# Side-chain swaps in a nanobody against a DUF5666 domain-containing protein

Target, a DUF5666 domain-containing protein from a Vulcanimicrobiota bacterium: MKRSFFLLSAMLALAPSALWAHPSHTLSFSGRLVGIHYQQPSIDVRVGAKTLEVRVTPNTSIQRSGVFATLASLRLGDRVEVLAARSGKMLVAQSISAH

Starting nanobody, numbered sequentially: QVQLQESGGGLVQAGGSLTLSCAVSGLTVSTYEMGWFRQAPGKEREFVAAISAGRGRTYYTDSVKGRFTISRDNAKNTVFLQMNSLKPEDTAVYYCAASHINFSGSDQPDELYDYWGQGTQVTVSS

Computed backbone of the complex, before any changes:
């Protein structure tokens, strides 16, 4: 059972955005889109034997077949390439390219 | 099936050099993040070096930076670790590993790695 943490918001306000854009906290991977969660919003990407949940934000660049798109343009089963920033256990998409 | 096979380990005097090789079958080394880890007796396995999929950007733990070089030969599907200026504290079993995830950082968690070799012993004498 997960609990809400107001402390996470306070840490984000105190932590510079540049720390999260630092190369040591970036992941990139390709996989199959196996979940889309419009309410979060987030996507689930199967990468090898793992499934990674990646949060989507207004700053996330989304493309489909080389054309700028929105989360609504993505379909389950798409092959996606993701660049994400890592903060603790959370992944936040910087870009998603689907085909 | 994926297989990673390390070789090139052995006994070497401090200040010496060794080249480790990791022959890979069942995956293409240029499309995976390839890494070297090491484990000394009684210690946790620790990150040594990685080379990213695609462009081949490299990352090193601080204690080996400037002394060790990771590289790959895509035609031979082989990853190398050139180890120079070896120290007794470099004594460990060295493991080759592969990940589906590129991680742009110099202290990579071993949980990111999906495939592992059997390891090769490196012993550095005083």
């Amino acid at each position: 059972m997960k609990r809400s943490f107001f402390l996470l918001s306070a840490m984000l306000a105190l932590a510079p955005s540049a720390l999260w854009a630092h190369p040591s906290h970036t992941l990139s991977f390709s996989g199959r889109l196996v979940g889309i969660h419009y309410q979060q919003p987030s996507i689930d990407v199967r990468v090898g034997a793992k499934t990674l949940e990646v949060r989507v934000t207004p700053n996330t660049s989304i493309q489909r077949s080389g054309v700028f798109a929105t989360l609504a343009s993505l379909r389950l089963g798409d092959r996606v390439e993701v660049l994400a920033a890592r903060s603790g256990k959370m992944l936040v998409a910087q870009s998603i390219s689907a085909h | 099936q994926v297989q990673l096979q390390e070789s090139g380990g052995g006994l070497v005097q401090a200040g010496g050099s060794l080249t480790l090789s990791c022959a890979v079958s069942g995956l293409t080394v240029s499309t995976y993040e390839m890494g070297w880890f090491r484990q000394a007796p009684g210690k946790e396995r620790e990150f040594v070096a990685a080379i990213s999929a695609g462009r081949g950007r490299t990352y090193y733990t601080d204690s080996v930076k400037g002394r060790f070089t990771i590289s790959r030969d895509n035609a031979k599907n082989t990853v190398f670790l050139q180890m120079n200026s070896l120290k007794p504290e470099d004594t460990a079993v060295y493991y080759c590993a592969a990940s589906h995830i590129n991680f742009s950082g110099s202290d990579q968690p071993d949980e990111l790695y999906d495939y592992w070799g059997q390891g090769t012993q490196v012993t550095v004498s005083s």

All structures and effects described here came from computational prediction, and none was confirmed by experiment.

## Ile101Phe + Ser104Ala + Asp114Glu

This triple mutant in the nanobody's CDR3 loop scored far below the starting design, which remained the incumbent. Originally, Ile101 packed against target Leu27, Phe29 and Leu52, Ser104 hydrogen-bonded to the backbone of target Thr26, and Asp114 formed a salt bridge with target Lys50. The mutant could not be placed reliably, and no single swap could be blamed.

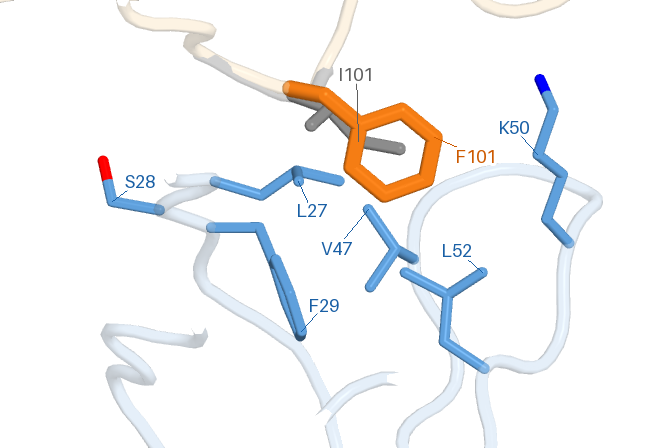
Ile101Phe overlaid on the earlier pose near target Leu27, Phe29 and Leu52, with the old side chain gray, the new one orange and target residues blue. Here and below, any dashes link polar atoms that lie close in one sampled model; the discussion ignores those that don't recur across predictions.

## Asp114Gly

Predicted affinity decreased sharply with Asp114Gly, and no dependable pose emerged. Glycine removed the side chain that paired with target Lys50 and allowed more backbone freedom, either of which may have unsettled CDR3.

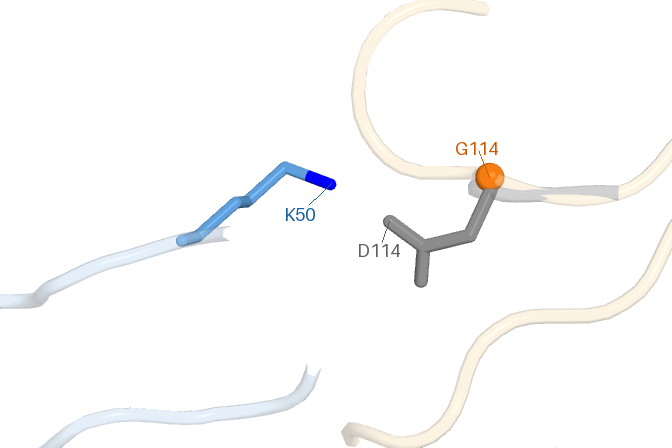
Asp114Gly overlaid on the earlier pose beside target Lys50.

## Ser104Tyr

Ser104Tyr scored above the starting design and became the incumbent. Tyrosine kept the backbone hydrogen bond to target Thr26, lay against Thr26, Leu27 and Ser28, and hydrogen-bonded to Ser28. Its ring probably helped by covering strand surface beyond serine's reach. Elsewhere, binder Pro109 gained packing against target Arg86, and binder Glu111 a salt bridge to it.

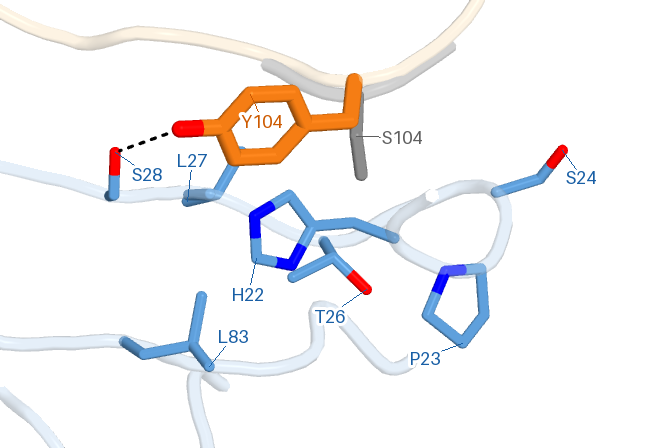
Ser104Tyr with target Thr26, Leu27 and Ser28.

## Phe103Tyr

Predicted binding was stronger with Phe103Tyr, which was carried forward alongside Tyr104. Both rings rested on target His25 and Leu27, so the contacts did not reveal why the added hydroxyl helped.

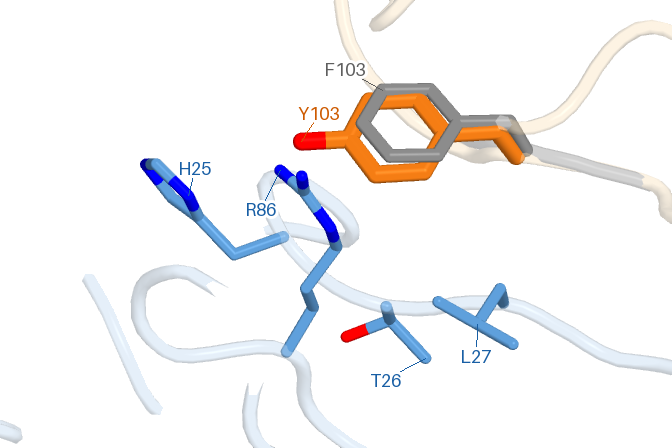
Phe103Tyr with target His25 and Leu27.

## Asn102Tyr

Asn102Tyr scored below the incumbent. The backbone hydrogen bond to target Ser28 survived, and binder Tyr113 gained a backbone hydrogen bond to target Lys50. The new ring found no partner, but no lost contact accounted for the decline.

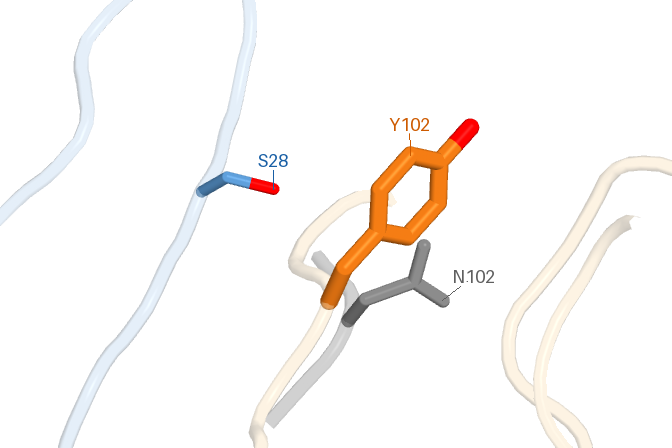
Asn102Tyr beside target Ser28, with the old binder overlaid on the new pose.

## Asn102Thr + Leu112Glu + Asp114Phe

Together these swaps decreased predicted affinity. Thr102 kept the backbone bond to target Ser28. Whereas Leu112 had only grazed target Lys50, Glu112 packed against target Leu27 and paired with Arg86, while binder Glu111 lost its own bridge to that arginine. Phe114 exchanged the Lys50 salt bridge for packing on target Val47 and Lys50. The new contacts apparently did not repay the losses.

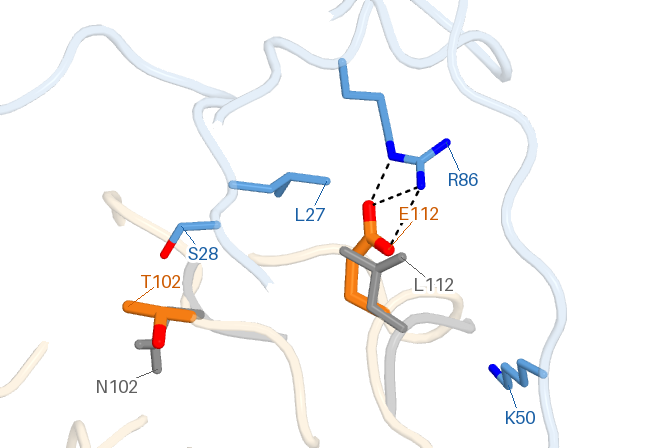
Asn102Thr and Leu112Glu with target Leu27, Ser28, Lys50 and Arg86.

## Tyr113Asp

Predicted binding was much weaker with Tyr113Asp, whose position on the target became uncertain. Tyr113 had scarcely touched target Lys50, so direct contact explained little. The ring may instead have supported the shape of CDR3.

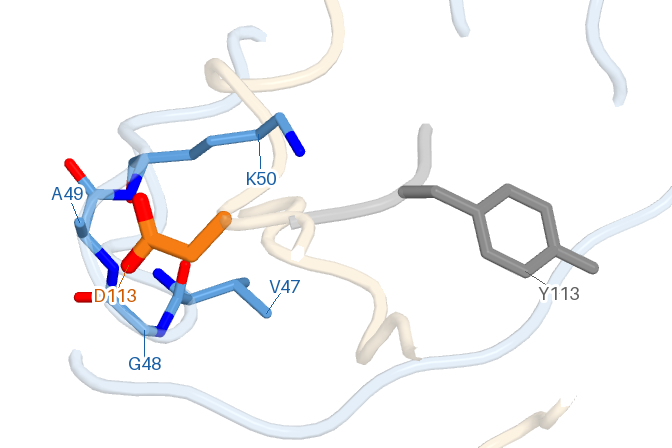
Tyr113Asp overlaid on the earlier pose near target Val47, Gly48 and Lys50.

## Asp107Phe

Asp107Phe scored far below the incumbent. Aspartate had hydrogen-bonded to target His25, whereas phenylalanine made no lasting target contact. This suggested that the position needed a polar group able to engage the histidine.

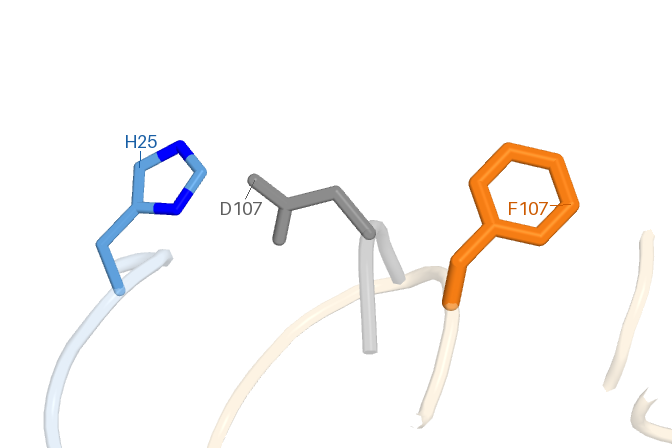
Asp107Phe beside target His25.

## Asp107Ile + Glu111Gln + Leu112Asp

Predicted affinity fell steeply for this mutant. Ile107, like phenylalanine, lost the bond to target His25. Gln111 gave up both the salt bridge to target Arg86 and a backbone hydrogen bond to target Lys50, which it now only brushed. Position 112 stayed at the margin of Lys50. The lost polar contacts plausibly mattered, although their shares could not be separated.

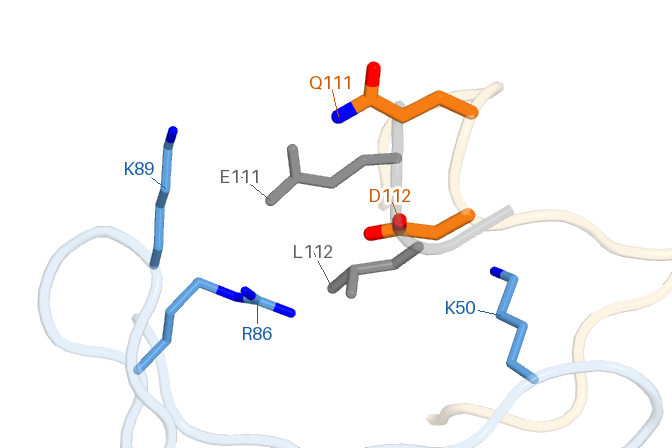
Glu111Gln and Leu112Asp near target Lys50, Arg86 and Lys89.

## Tyr104Arg

Tyr104Arg weakened predicted binding. Arginine retained the backbone bond and packing at target Thr26 but lost tyrosine's contacts with Leu27 and Ser28, and binder Glu111 again lost its bridge to target Arg86. A flexible, charged chain seemed to cover this strand less well than a flat ring.

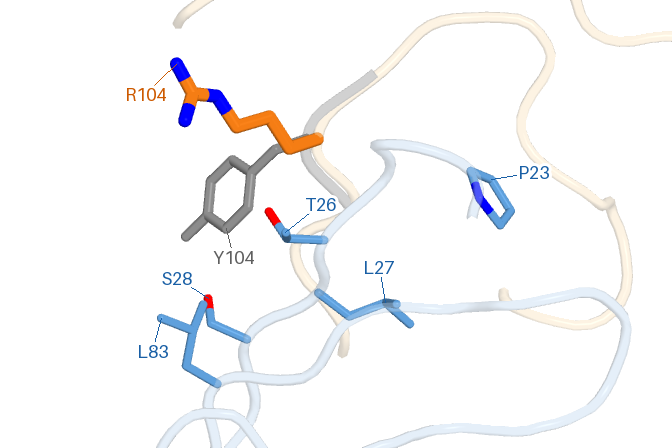
Tyr104Arg with target Thr26, Leu27 and Ser28.

## Tyr103Gln

The Tyr103Gln mutant scored below the incumbent. Glutamine still met target Leu27 but no longer packed against His25, and new packing of binder Leu112 on Leu27 did not make up the difference. An aromatic ring probably suited this patch better than an amide.

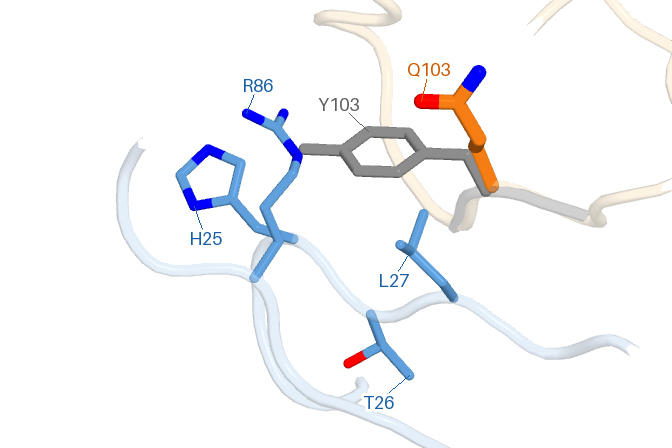
Tyr103Gln with target His25 and Leu27.

## Leu112Arg

Leu112Arg greatly decreased predicted affinity and left no trustworthy pose. Leucine had made only glancing contact with target Lys50, so there was little direct contact to lose. Placing a positive charge near target Lys50 and Arg86 may have caused repulsion.

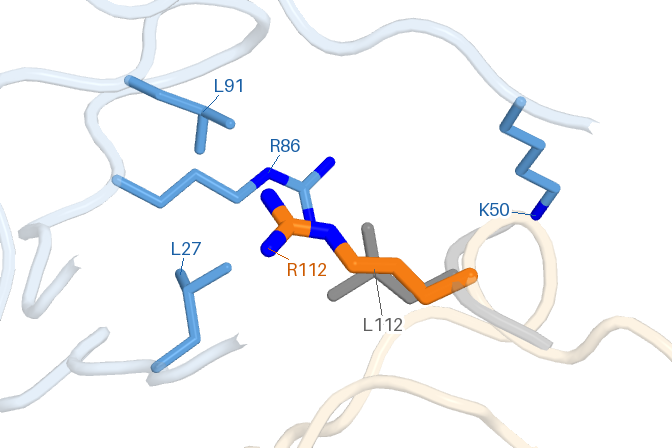
Leu112Arg near target Leu27, Lys50 and Arg86.

## Asn102Ser + Tyr104Lys + Glu111Gln

This combination scored far below the incumbent and could not be positioned with confidence. It altered the residue paired with the backbone of target Ser28, removed the ring covering target Thr26 to Ser28, and neutralized the partner of target Arg86. Any of these could have contributed.

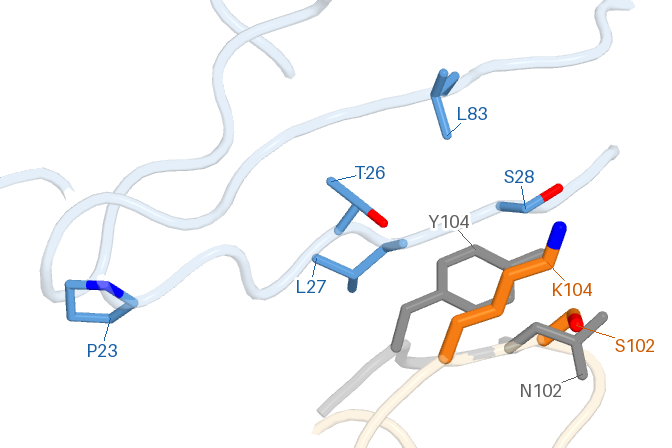
Tyr104Lys and Asn102Ser near target Thr26, Leu27 and Ser28.

## Ile101Ser + Tyr103Phe + Tyr104Asp

Predicted binding was far weaker for this mutant, which also lacked a reliable pose. Position 103, previously against target His25 and Leu27, remained aromatic. The other swaps put small polar groups where Ile101 had met target Leu27, Phe29 and Leu52 and where Tyr104 had covered the strand, probably sacrificing much of the packing.

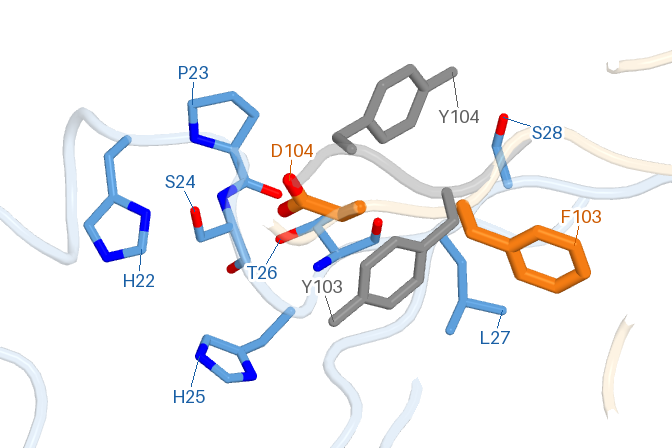
Tyr104Asp and Tyr103Phe overlaid on the earlier pose near target His25, Thr26, Leu27 and Ser28.

## Arg57Ser + Tyr103Phe + Gly105Asp

These swaps greatly increased predicted affinity, and the mutant became the incumbent, retaining Tyr104. Position 57, in CDR2, had no persistent target contact before or after. The restored Phe103 packed against target Leu27 but not His25. Where Gly105 had merely skimmed target Ser24, Asp105 hydrogen-bonded to both the backbone and side chain of target His25.

The surrounding contacts changed too. Binder Asn102 gained a further hydrogen bond to target Ser28, and binder Asp107 gained packing on His25 and a salt bridge to target Arg86. Meanwhile, Tyr104 lost its backbone bond to target Thr26, and Glu111 and Asp114 lost their salt bridges. The network around His25 was a plausible source of the gain, but no swap was isolated.

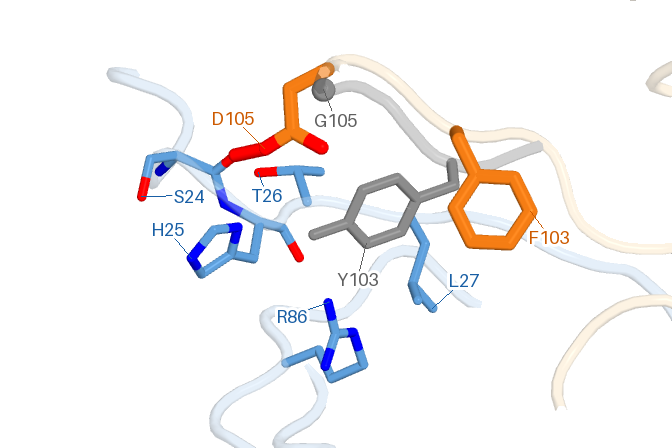
Tyr103Phe and Gly105Asp with target Ser24, His25, Leu27 and Arg86.

## Ile101Ser

On its own, Ile101Ser scored far below the new incumbent and gave no credible pose. Isoleucine had nestled against target Leu27, Phe29 and Leu52. Small, polar serine presumably could not fill that hydrophobic patch.

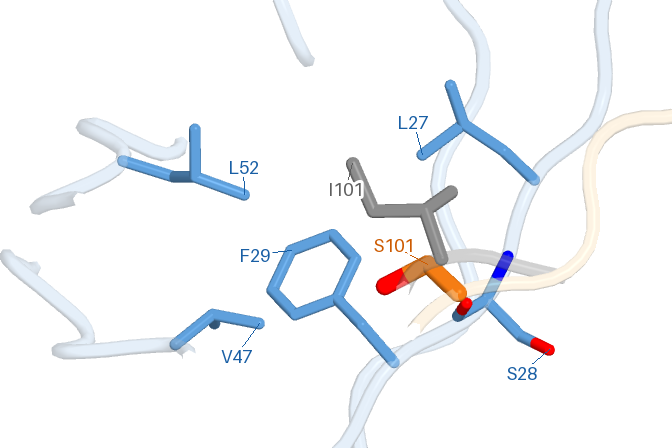
Ile101Ser overlaid on the earlier pose near target Leu27, Phe29 and Leu52.

## His100Asp

His100Asp made predicted binding much weaker, and the nanobody shifted on the target. Histidine had packed against target Val47 and Gly48, which aspartate hardly reached. A short, charged side chain was probably a poor match for this uncharged surface.

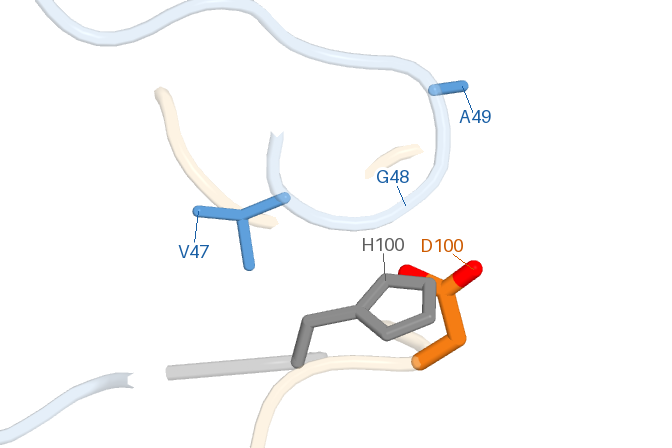
His100Asp with target Val47 and Gly48.

## His100Gln + Phe103Ala + Leu112Tyr

Predicted affinity dropped sharply for this mutant, and its placement was unresolved. It removed the rings resting on target Val47, Gly48 and Leu27, while adding bulk where Leu112 had lightly touched target Leu27 and Arg86. Lost packing was a likely cause, though crowding could not be excluded.

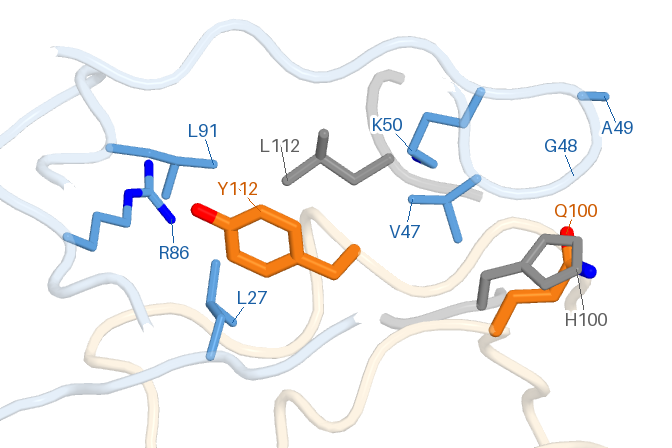
His100Gln and Leu112Tyr near target Leu27, Val47, Gly48 and Arg86.

## His100Asn + Ile101Leu + Asn102Arg

This mutant scored far below the incumbent. Asn100 kept contact with target Val47 but lost Gly48, and Leu101 met the same hydrophobic residues as isoleucine. Arg102 preserved the backbone bond to target Ser28 but lost asparagine's additional hydrogen bond, while binder Tyr104 regained its backbone bond to target Thr26. These modest changes only partly explained so large a decline.

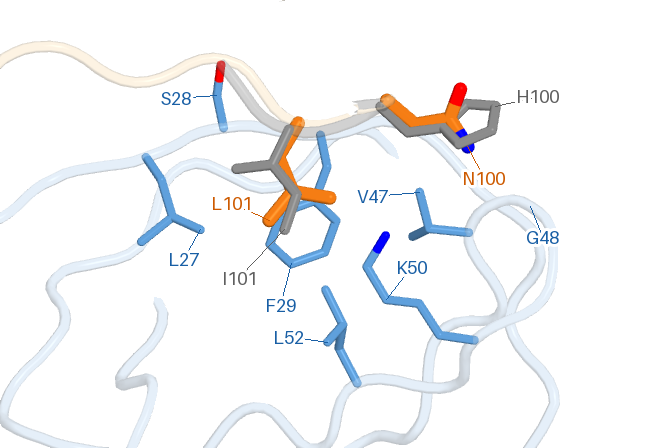
Ile101Leu and His100Asn with target Leu27, Phe29, Val47, Gly48 and Leu52.

## What the predictions favored

The best design differed from the start by Arg57Ser + Ser104Tyr + Gly105Asp, position 103 having returned to phenylalanine. It scored far above the starting nanobody and had a confidently modelled interface.

Final sequence: QVQLQESGGGLVQAGGSLTLSCAVSGLTVSTYEMGWFRQAPGKEREFVAAISAGRGSTYYTDSVKGRFTISRDNAKNTVFLQMNSLKPEDTAVYYCAASHINFYDSDQPDELYDYWGQGTQVTVSS

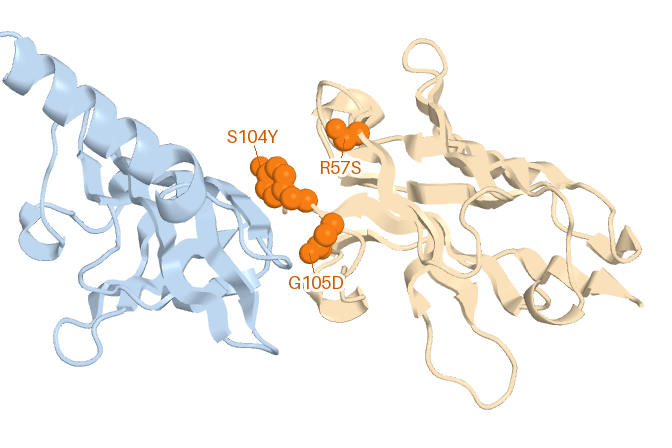
The final complex, with the target pale blue, the binder pale orange and side chains that differ from the start as orange spheres.

CDR3 carried the interface. The predictions favored histidine at binder position 100 against target Val47 and Gly48, and hydrophobic isoleucine at 101 against target Leu27, Phe29 and Leu52. Along the target strand, they favored asparagine at 102 bonding to Ser28, an aromatic ring at 103 on Leu27, and tyrosine at 104 across Thr26 to Ser28.

Beside this core, the best design used binder Asp105 and Asp107 to engage target His25, although Asp105 was never tested alone. Binder Asp107 and Pro109 held target Arg86, and binder Glu111 made a backbone hydrogen bond to target Lys50.

The predictions disfavored small polar replacements at binder positions 100 and 101, loss of the rings at 103 and 104, hydrophobic residues at 107 and positive charge at 112. They also favored keeping Tyr113 and avoiding glycine at 114, even though neither position was a main contact in the final model.